Client: The target is the cation tolerance protein CutA from Betaproteobacteria.

Target sequence: MEVILIITNFPDKTSALTLAQKLIERRAAACINILAESTSIYRWQGETEVSNEIPVLIKTLAKHYRVIEEIIKAIHPYELPEIIAVPVKLGLPAYIQWVADEVTNHS

Starting nanobody, numbered sequentially along the chain: QWQLVESGGGLVQAGGSLRLSCTASGFSISDHLMGWYRQTAGNEREWVAFITDDGITKYADSVKGRFTISRDNAKNTVYLQMNSLKPEDTAVYYCAAIDWESLSLSWGQGTPVTVSS

Predicted complex (target, then binder):
């Protein structure tokens, strides 16, 4: 029903592209943006970590979130990948409709 | 209709081995992402192993080096070879497939595994 933006970070562009191509090919997502490299700063096992990551933005419908989460978990190099979703409250109506149309016809 | 049927569970001593099988009917696994999950009482299902349609595997850290997921597309079957079993591996094991047509998870009924010390 509702368009969402799923955000995940990959350690390299090749693995990000592998995910993106599978989601688009299978029409699980309408559009995926693979961004420029970012710096991630976080605590892990009591230590501050600094790493370079590739942010990936996935535009799809909320009803597909659970299956996309499992696909990301299966493909992602990390055991605990970052996966969060943000609801799209406002957007250009034609664009929002296009996103819905691209991924709605799953039976 | 689509079905996944697990088998091979049972009671085994710590350090032993079991091989779980998951046979699909109503669809071909050849282009599906397949996986094994497990569930202990009072907890949510947790993933154990995945295998992609092109054969790339991934394992949870708790089972890495002890468990091996494999697929036999000709038999429409996915396996989980579980070696060096520990009491912590006691759970109901579920086979799962991602249905690309409906974008949903399909689950089997589960097969119980008990590892005694």
């Amino acid at each position: 029903m509702e368009v969402i933006l799923i955000i995940t970070n990959f350690p390299d562009k090749t693995s990000a592209l592998t995910l993106a191509q599978k989601l688009i090919e299978r029409r699980a997502a309408a559009c995926i943006n693979i961004l420029a490299e970012s710096t991630s700063i976080y605590r892990w096992q009591g230590e501050t970590e600094v790493s370079n990551e590739i942010p990936v933005l996935i535009k799809t419908l909320a009803k597909h979130y659970r299956v996309i989460e499992e696909i990301i978990k299966a493909i992602h190099p990390y055991e605990l990948p970052e996966i969060i979703a943000v609801p799209v409250k406002l957007g250009l109506p034609a664009y929002i409709q296009w996103v819905a149309d691209e991924v709605t016809n799953h039976s | 209709q689509w079905q996944l049927v697990e088998s091979g569970g049972g009671l085994v001593q710590a350090g032993g081995s079991l091989r779980l099988s998951c046979t699909a009917s109503g669809f071909s696994i050849s282009d599906h992402l397949m996986g094994w999950y497990r569930q202990t009482a009072g907890n949510e299902r947790e993933w154990v192993a995945f295998i992609t349609d092109d054969g790339i595997t991934k394992y949870a850290d708790s089972v890495k080096g002890r468990f091996t997921i494999s697929r036999d597309n000709a038999k429409n079957t996915v396996y989980l070879q579980m070696n060096s079993l520990k009491p912590e591996d006691t759970a109901v094991y579920y086979c799962a497939a991602i249905d690309w047509e409906s974008l949903s998870l399909s689950w089997g009924q589960g097969t119980p595994v008990t590892v005694s010390s």

Consultant: All structures and binding effects discussed here are computed predictions, not laboratory measurements.

Client: The first round is L33Y+K58R+S102G. Binder L33 rests on target A74, and S102 has no steady contact. Binder K58 lies against target K73 and A74 and hydrogen-bonds to the backbone of K73, H76 and Y78. Which is predicted to bind more tightly, the variant or the start?

Consultant: The start, by a wide margin, so it is our incumbent. The variant cannot be placed reliably on the target, and the loss cannot be assigned to any one replacement.

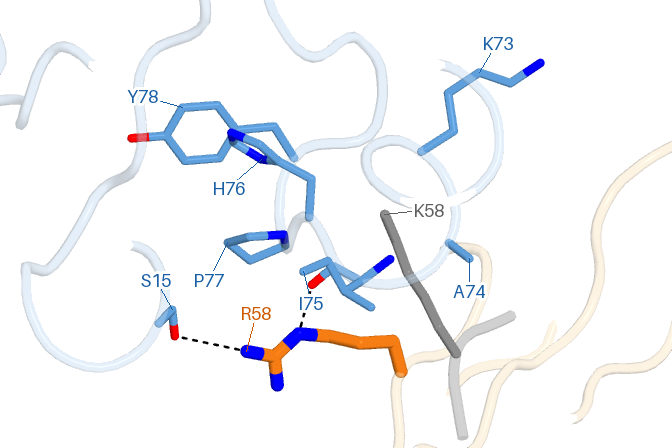
K58R is shown near target K73, A74, H76 and Y78, with the old side chain gray, the new one orange and target residues blue. These views use one predicted model apiece and draw its polar contacts as dashes; the discussion ignores those that don't recur across predictions.

Client: In D53N+I98W+E101G, binder D53 starts with salt bridges to target K22 and R26, I98 touches target V67 and I71, and E101 has no regular partner. Does the variant gain or lose predicted affinity?

Consultant: It loses a great deal, and no dependable pose emerges. Removing the charge at 53 or crowding position 98 could each be responsible.

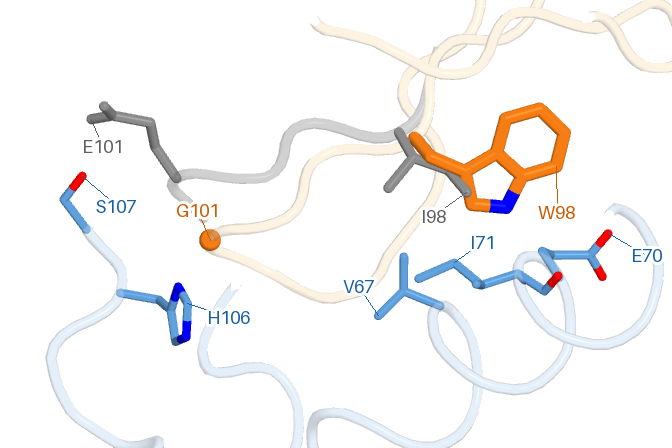
I98W and E101G are overlaid on the earlier design's pose, with target V67, E70, I71, H106 and S107.

Client: W100D replaces a CDR3 tryptophan that leans on target R26 and I71. Which way does predicted binding move?

Consultant: Sharply downward, with no trustworthy placement. Aspartate might seem a partner for target R26, but it probably cannot replace the ring's cover of nonpolar surface.

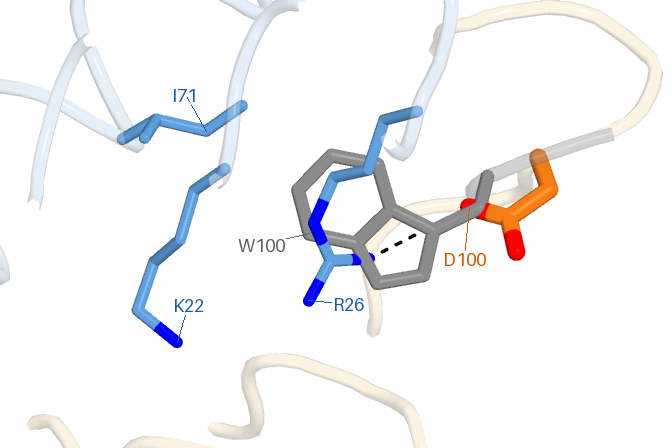
W100D is shown with target K22, R26 and I71.

Client: L103E changes the CDR3 leucine that sits against target A28, H64 and V67. Is the variant or the incumbent expected to bind more tightly?

Consultant: The incumbent, by far. The variant's position is uncertain, but burying a carboxylate on this largely nonpolar patch would likely be costly.

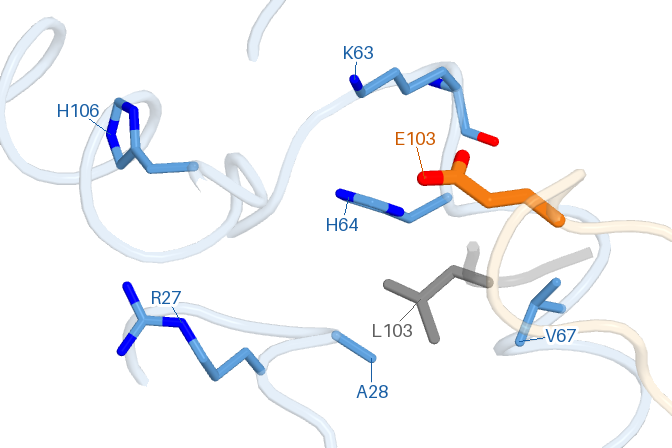
L103E is shown with target A28, H64, V67 and H106.

Client: K58V replaces the CDR2 lysine that bonds to the target backbone at K73, H76 and Y78. Is predicted affinity gained or lost?

Consultant: Much is lost, and the binder has no convincing pose. Lysine's amine suits the exposed carbonyls at the end of a helix, and valine has neither the reach nor the donor group, which probably explains it.

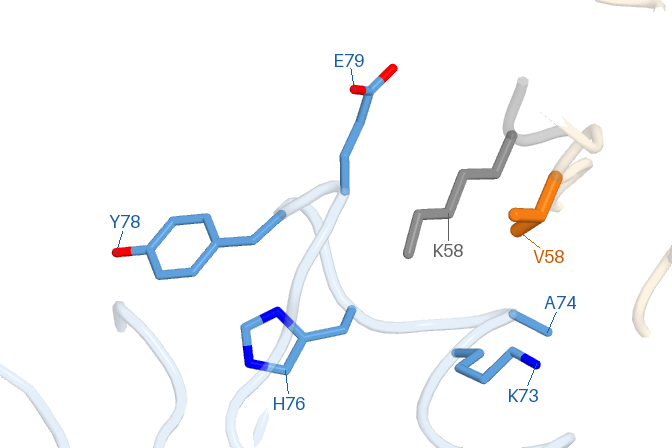
K58V is shown with target K73, A74, H76, Y78 and E79.

Client: W100T+E101I+L103M alters CDR3, where W100 covers target R26 and I71, E101 holds nothing steadily, and L103 meets target A28, H64 and V67. What direction does modelled binding take?

Consultant: Downward: it deteriorates. The new contacts cannot be read with confidence, and this round does not separate the replacements.

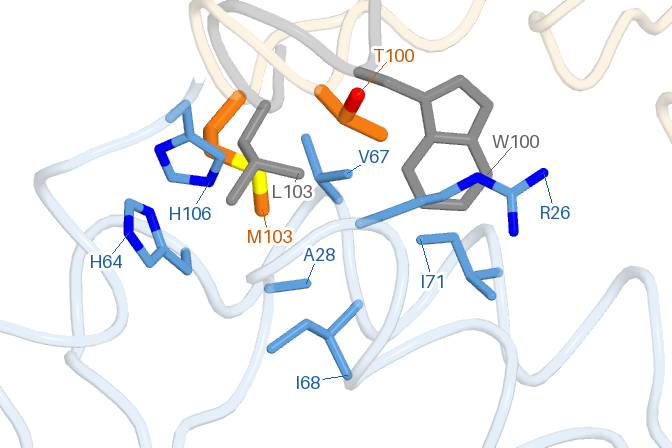
L103M and W100T are shown with target R26, A28, H64, V67 and I71.

Client: L105I changes a CDR3 leucine that only grazes target E70. Which has the tighter predicted binding, variant or incumbent?

Consultant: The variant, so L105I is carried forward. Binder I105 now packs against target E70, and binder W100 adds contact with target K22. Branching nearer the backbone may fit this spot better and help settle the loop.

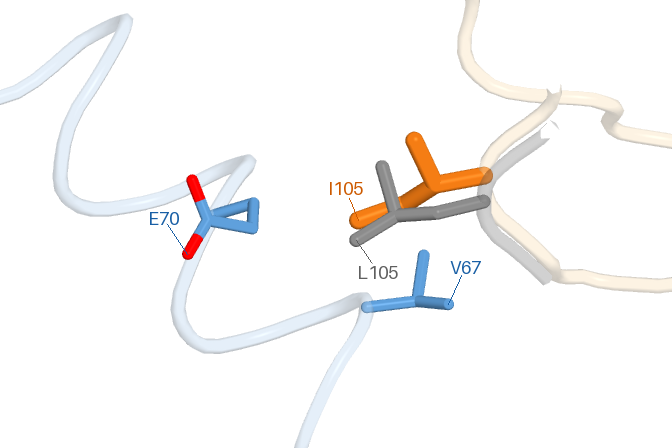
L105I is shown with target V67 and E70.

Client: Now take L33F+W100T+L103M. In the incumbent, CDR1's L33 touches target A74. Binder W100 meets target K22, R26 and I71, with a backbone hydrogen bond to H106, while binder L103 meets target A28, H64, V67 and H106. Does the variant gain or lose computed affinity?

Consultant: It gains, and all three replacements join the incumbent. F33 spans target K22, I71, A74 and I75, T100 touches and hydrogen-bonds to target R26, and M103 keeps target A28, H64 and V67.

Binder D53 and D54 gain salt bridges to target R26 and K22 respectively, while binder D31 loses one to R26. Binder I98 trades target V67 for E70, and the loop's contacts with target H106 go. The broader reach of F33 may offset the smaller residue at 100, though no replacement is isolated here.

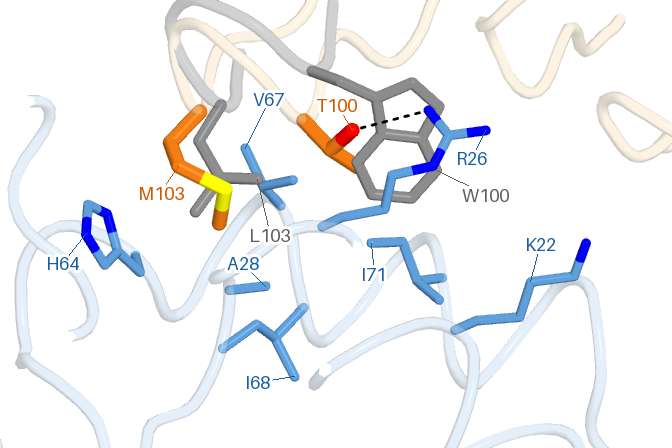
L103M and W100T are shown with target K22, R26, A28, H64, V67 and I71.

Client: K58T replaces the binder lysine that still holds the target backbone at K73, H76 and Y78 and rests on A74. Where does predicted binding go?

Consultant: Steeply down. T58 merely brushes target A74, and the hydrogen bonds vanish. Binder F33 also loses target A74 and I75, and framework W47 loses target E79. A short polar group apparently cannot stand in for lysine.

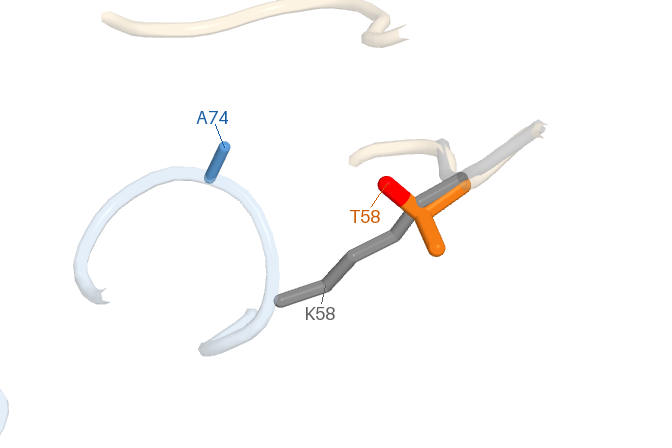
K58T is shown with target A74, the old binder overlaid on the new pose.

Client: In F50I+D53Q+I98F, binder F50 starts against target K73 and A74, D53 pairs with target K22 and R26, and I98 lies on target E70 and I71. Which design is expected to hold the target more tightly?

Consultant: The incumbent, by a long way. The variant lacks a reliable pose. Like the D53N+I98W+E101G variant, it neutralizes 53 and enlarges 98, so both changes are suspects, as is losing the ring at 50.

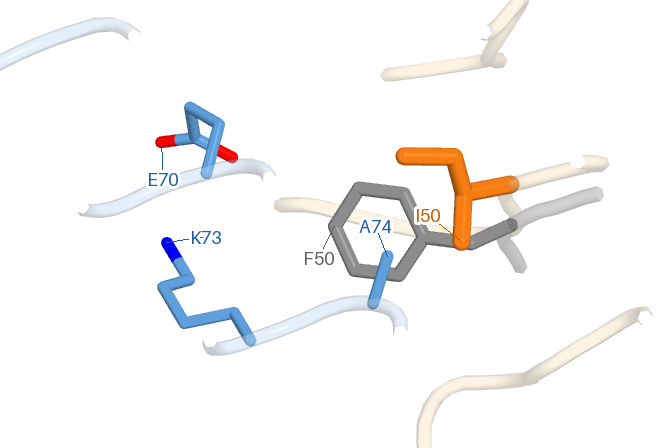
F50I is shown with target E70, K73 and A74.

Client: K58G removes the binder side chain that reaches target K73, A74, H76 and Y78. Does predicted affinity rise or fall?

Consultant: It falls heavily, and no credible placement is found. Valine, threonine and glycine all fare badly here, suggesting that the long, amine-tipped chain is an anchor.

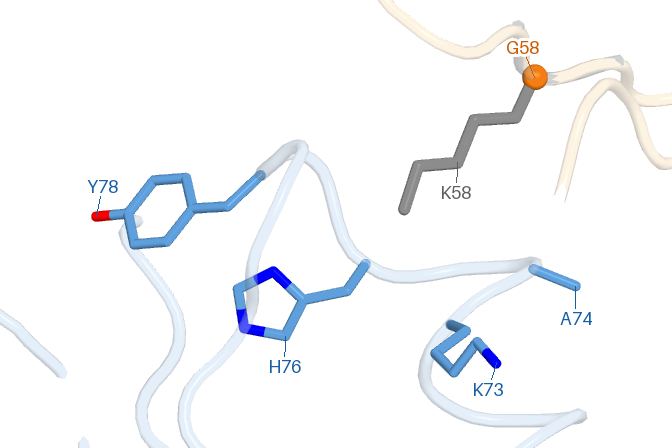
K58G is overlaid on the earlier design's pose, with target K73, A74, H76 and Y78.

Client: Consider F50H+T100I+S104Y. Binder F50 lies on target K73 and A74, T100 bonds to target R26, and S104 skims target V67. In which direction does computed binding change, if at all?

Consultant: Downward. H50 keeps its neighbors and adds a hydrogen bond to target E70. I100 touches target R26 and I71 without a hydrogen bond, and Y104 still only skims target V67. Binder M103 gains target I68, while binder W47 loses target E79. Burying a more polar ring or giving up threonine's bond may outweigh the additions.

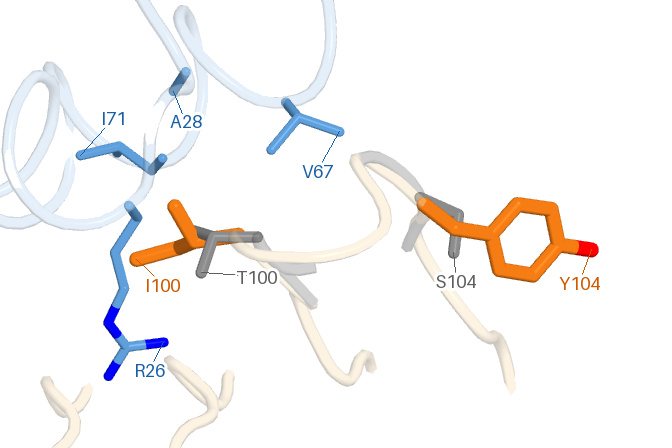
T100I and S104Y are shown with target R26, A28, V67 and I71.

Client: D54W replaces a CDR2 aspartate salt-bridged to target K22. Which is the tighter binder in the predictions?

Consultant: The incumbent, by a large margin. W54 lies against target K22, but the charge pairing is gone, and binder W47 loses target E79. Binder T100, E101 and M103 pick up target I71, H106 and I68 respectively, yet the salt bridge appears to be worth more.

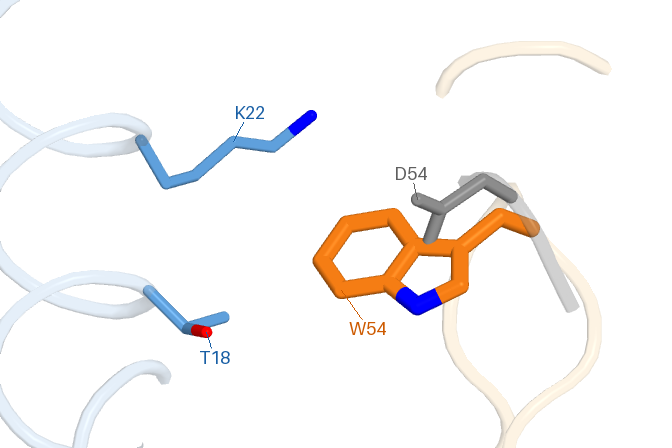
D54W is shown with target T18 and K22.

Client: E101T changes a CDR3 glutamate with no lasting target contact. Is modelled affinity gained or lost?

Consultant: Neither; it is about conserved, and the incumbent stays. T101 makes a backbone hydrogen bond to target H106, and binder T100 and M103 add target I71 and I68. These extra contacts seem to count for little.

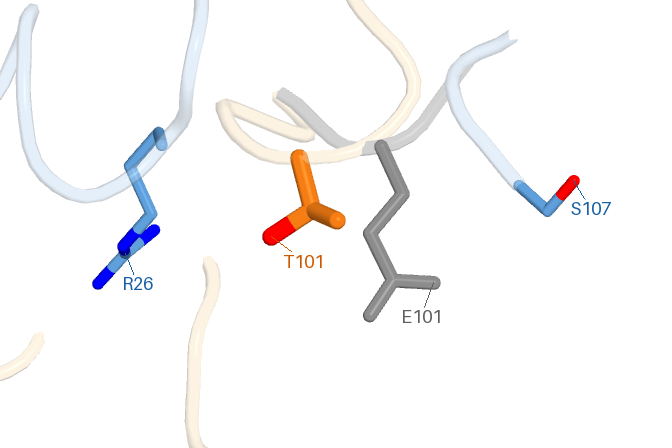
E101T is shown with target R26 and S107.

Client: T52I changes a CDR2 threonine that also has no steady partner on the target. Which way does predicted binding go?

Consultant: Upward: it improves, and T52I enters the incumbent. I52 lightly touches target K22, A74 and I75, while binder I105 loses a contact with target V67. Isoleucine may extend the nonpolar surface around binder F33, though such faint contacts explain the gain only partly.

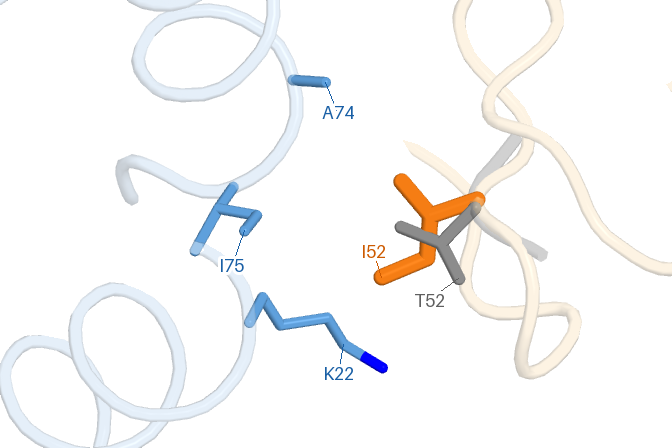
T52I is shown with target K22, A74 and I75.

Client: D31E lengthens a CDR1 residue that has a backbone hydrogen bond to target R26. Which is predicted to bind more tightly?

Consultant: Neither; they look equivalent, and the incumbent keeps D31. E31 makes the same bond, which presumably depends little on side-chain length.

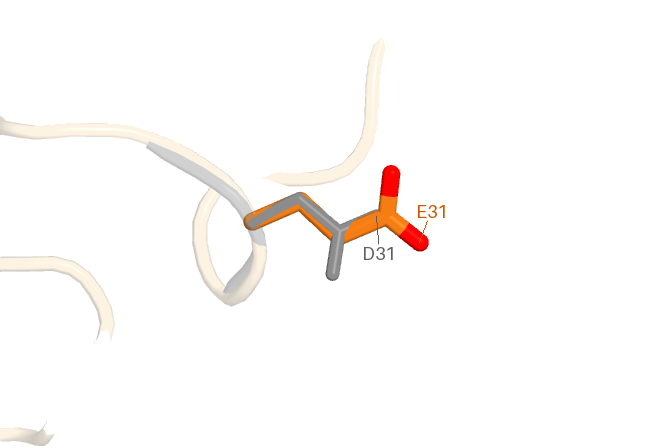
D31E is shown, with no target residue close enough to be drawn.

Client: F33Y adds a hydroxyl to the binder ring lying among target K22, I71, A74 and I75. Does it gain or lose expected affinity?

Consultant: It loses a lot. Y33 keeps target I71, A74 and I75 but not K22, and binder K58 comes off target A74. The hydroxyl probably lacks room or a bonding partner in this largely nonpolar site.

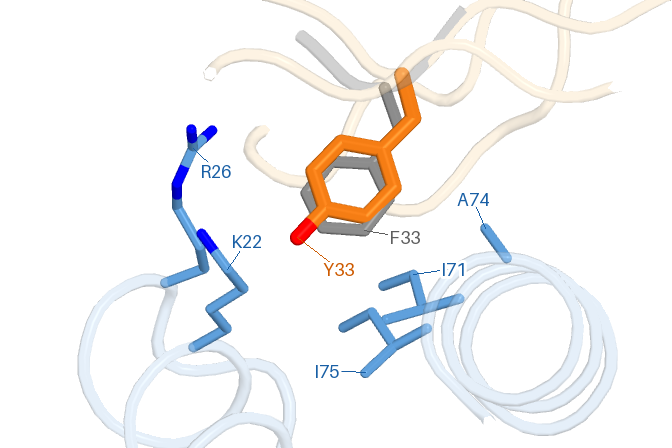
F33Y is shown with target K22, R26, I71, A74 and I75.

Client: I105H replaces the CDR3 isoleucine resting on target E70. What is the direction of any predicted change in binding?

Consultant: Strongly downward. H105 still rests on target E70, so the contacts do not explain the drop. A flat, polar ring may support the loop less well than isoleucine.

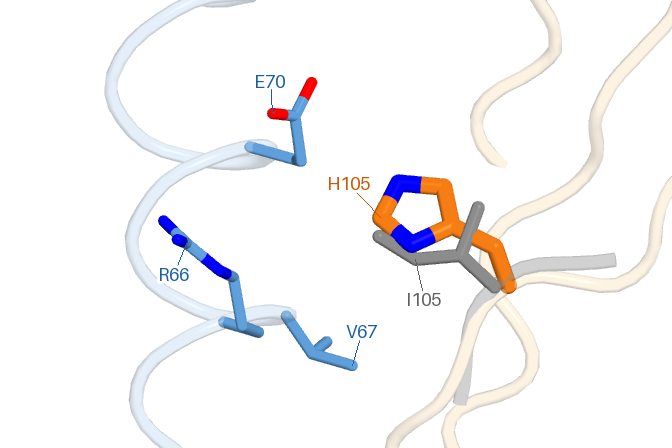
I105H is shown with target R66, V67 and E70.

Client: Which design is best overall?

Consultant: The incumbent carrying L33F+T52I+W100T+L103M+L105I. It is predicted to bind far better than the start, with a confidently modelled interface.

Its sequence: QWQLVESGGGLVQAGGSLRLSCTASGFSISDHFMGWYRQTAGNEREWVAFIIDDGITKYADSVKGRFTISRDNAKNTVYLQMNSLKPEDTAVYYCAAIDTESMSISWGQGTPVTVSS

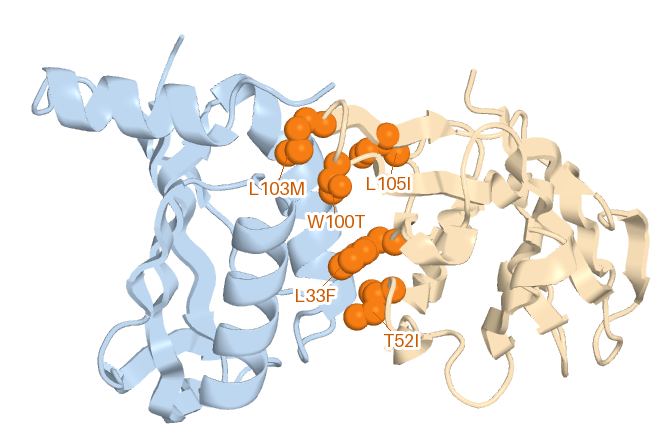
The whole final complex is shown with the target pale blue, the binder pale orange and the side chains that differ from the start as orange spheres.

Client: What does this target want from a binder?

Consultant: The predictions favor nonpolar cover along the target helix from H64 to I75. On the binder, that means phenylalanine at 33 over target I71, A74 and I75, with isoleucine at 52 alongside and at 105 against target E70. Binder F50, I98 and methionine or leucine at 103 complete this surface, although 50 and 98 change only in combinations.

Around it, they favor specific polar partners: lysine at binder 58 for the target backbone at K73, H76 and Y78, and aspartates at binder 53 and 54 facing target K22 and R26, with the clearer evidence for 54. Binder 100 meets target R26 and accepts threonine in the company of F33, M103 and I105. Framework Y37 meets target E70, and framework W47 and D61 meet target E79, but their preferences are untested.

The predictions argue against shortening binder K58, putting acids at 100 or 103, and using tyrosine at 33, tryptophan at 54 or histidine at 105. Positions 31 and 101 tolerate the single replacements tried. Extra contacts alone do not ensure better predicted binding, especially when they come at the cost of a salt bridge or a well-placed hydrogen bond.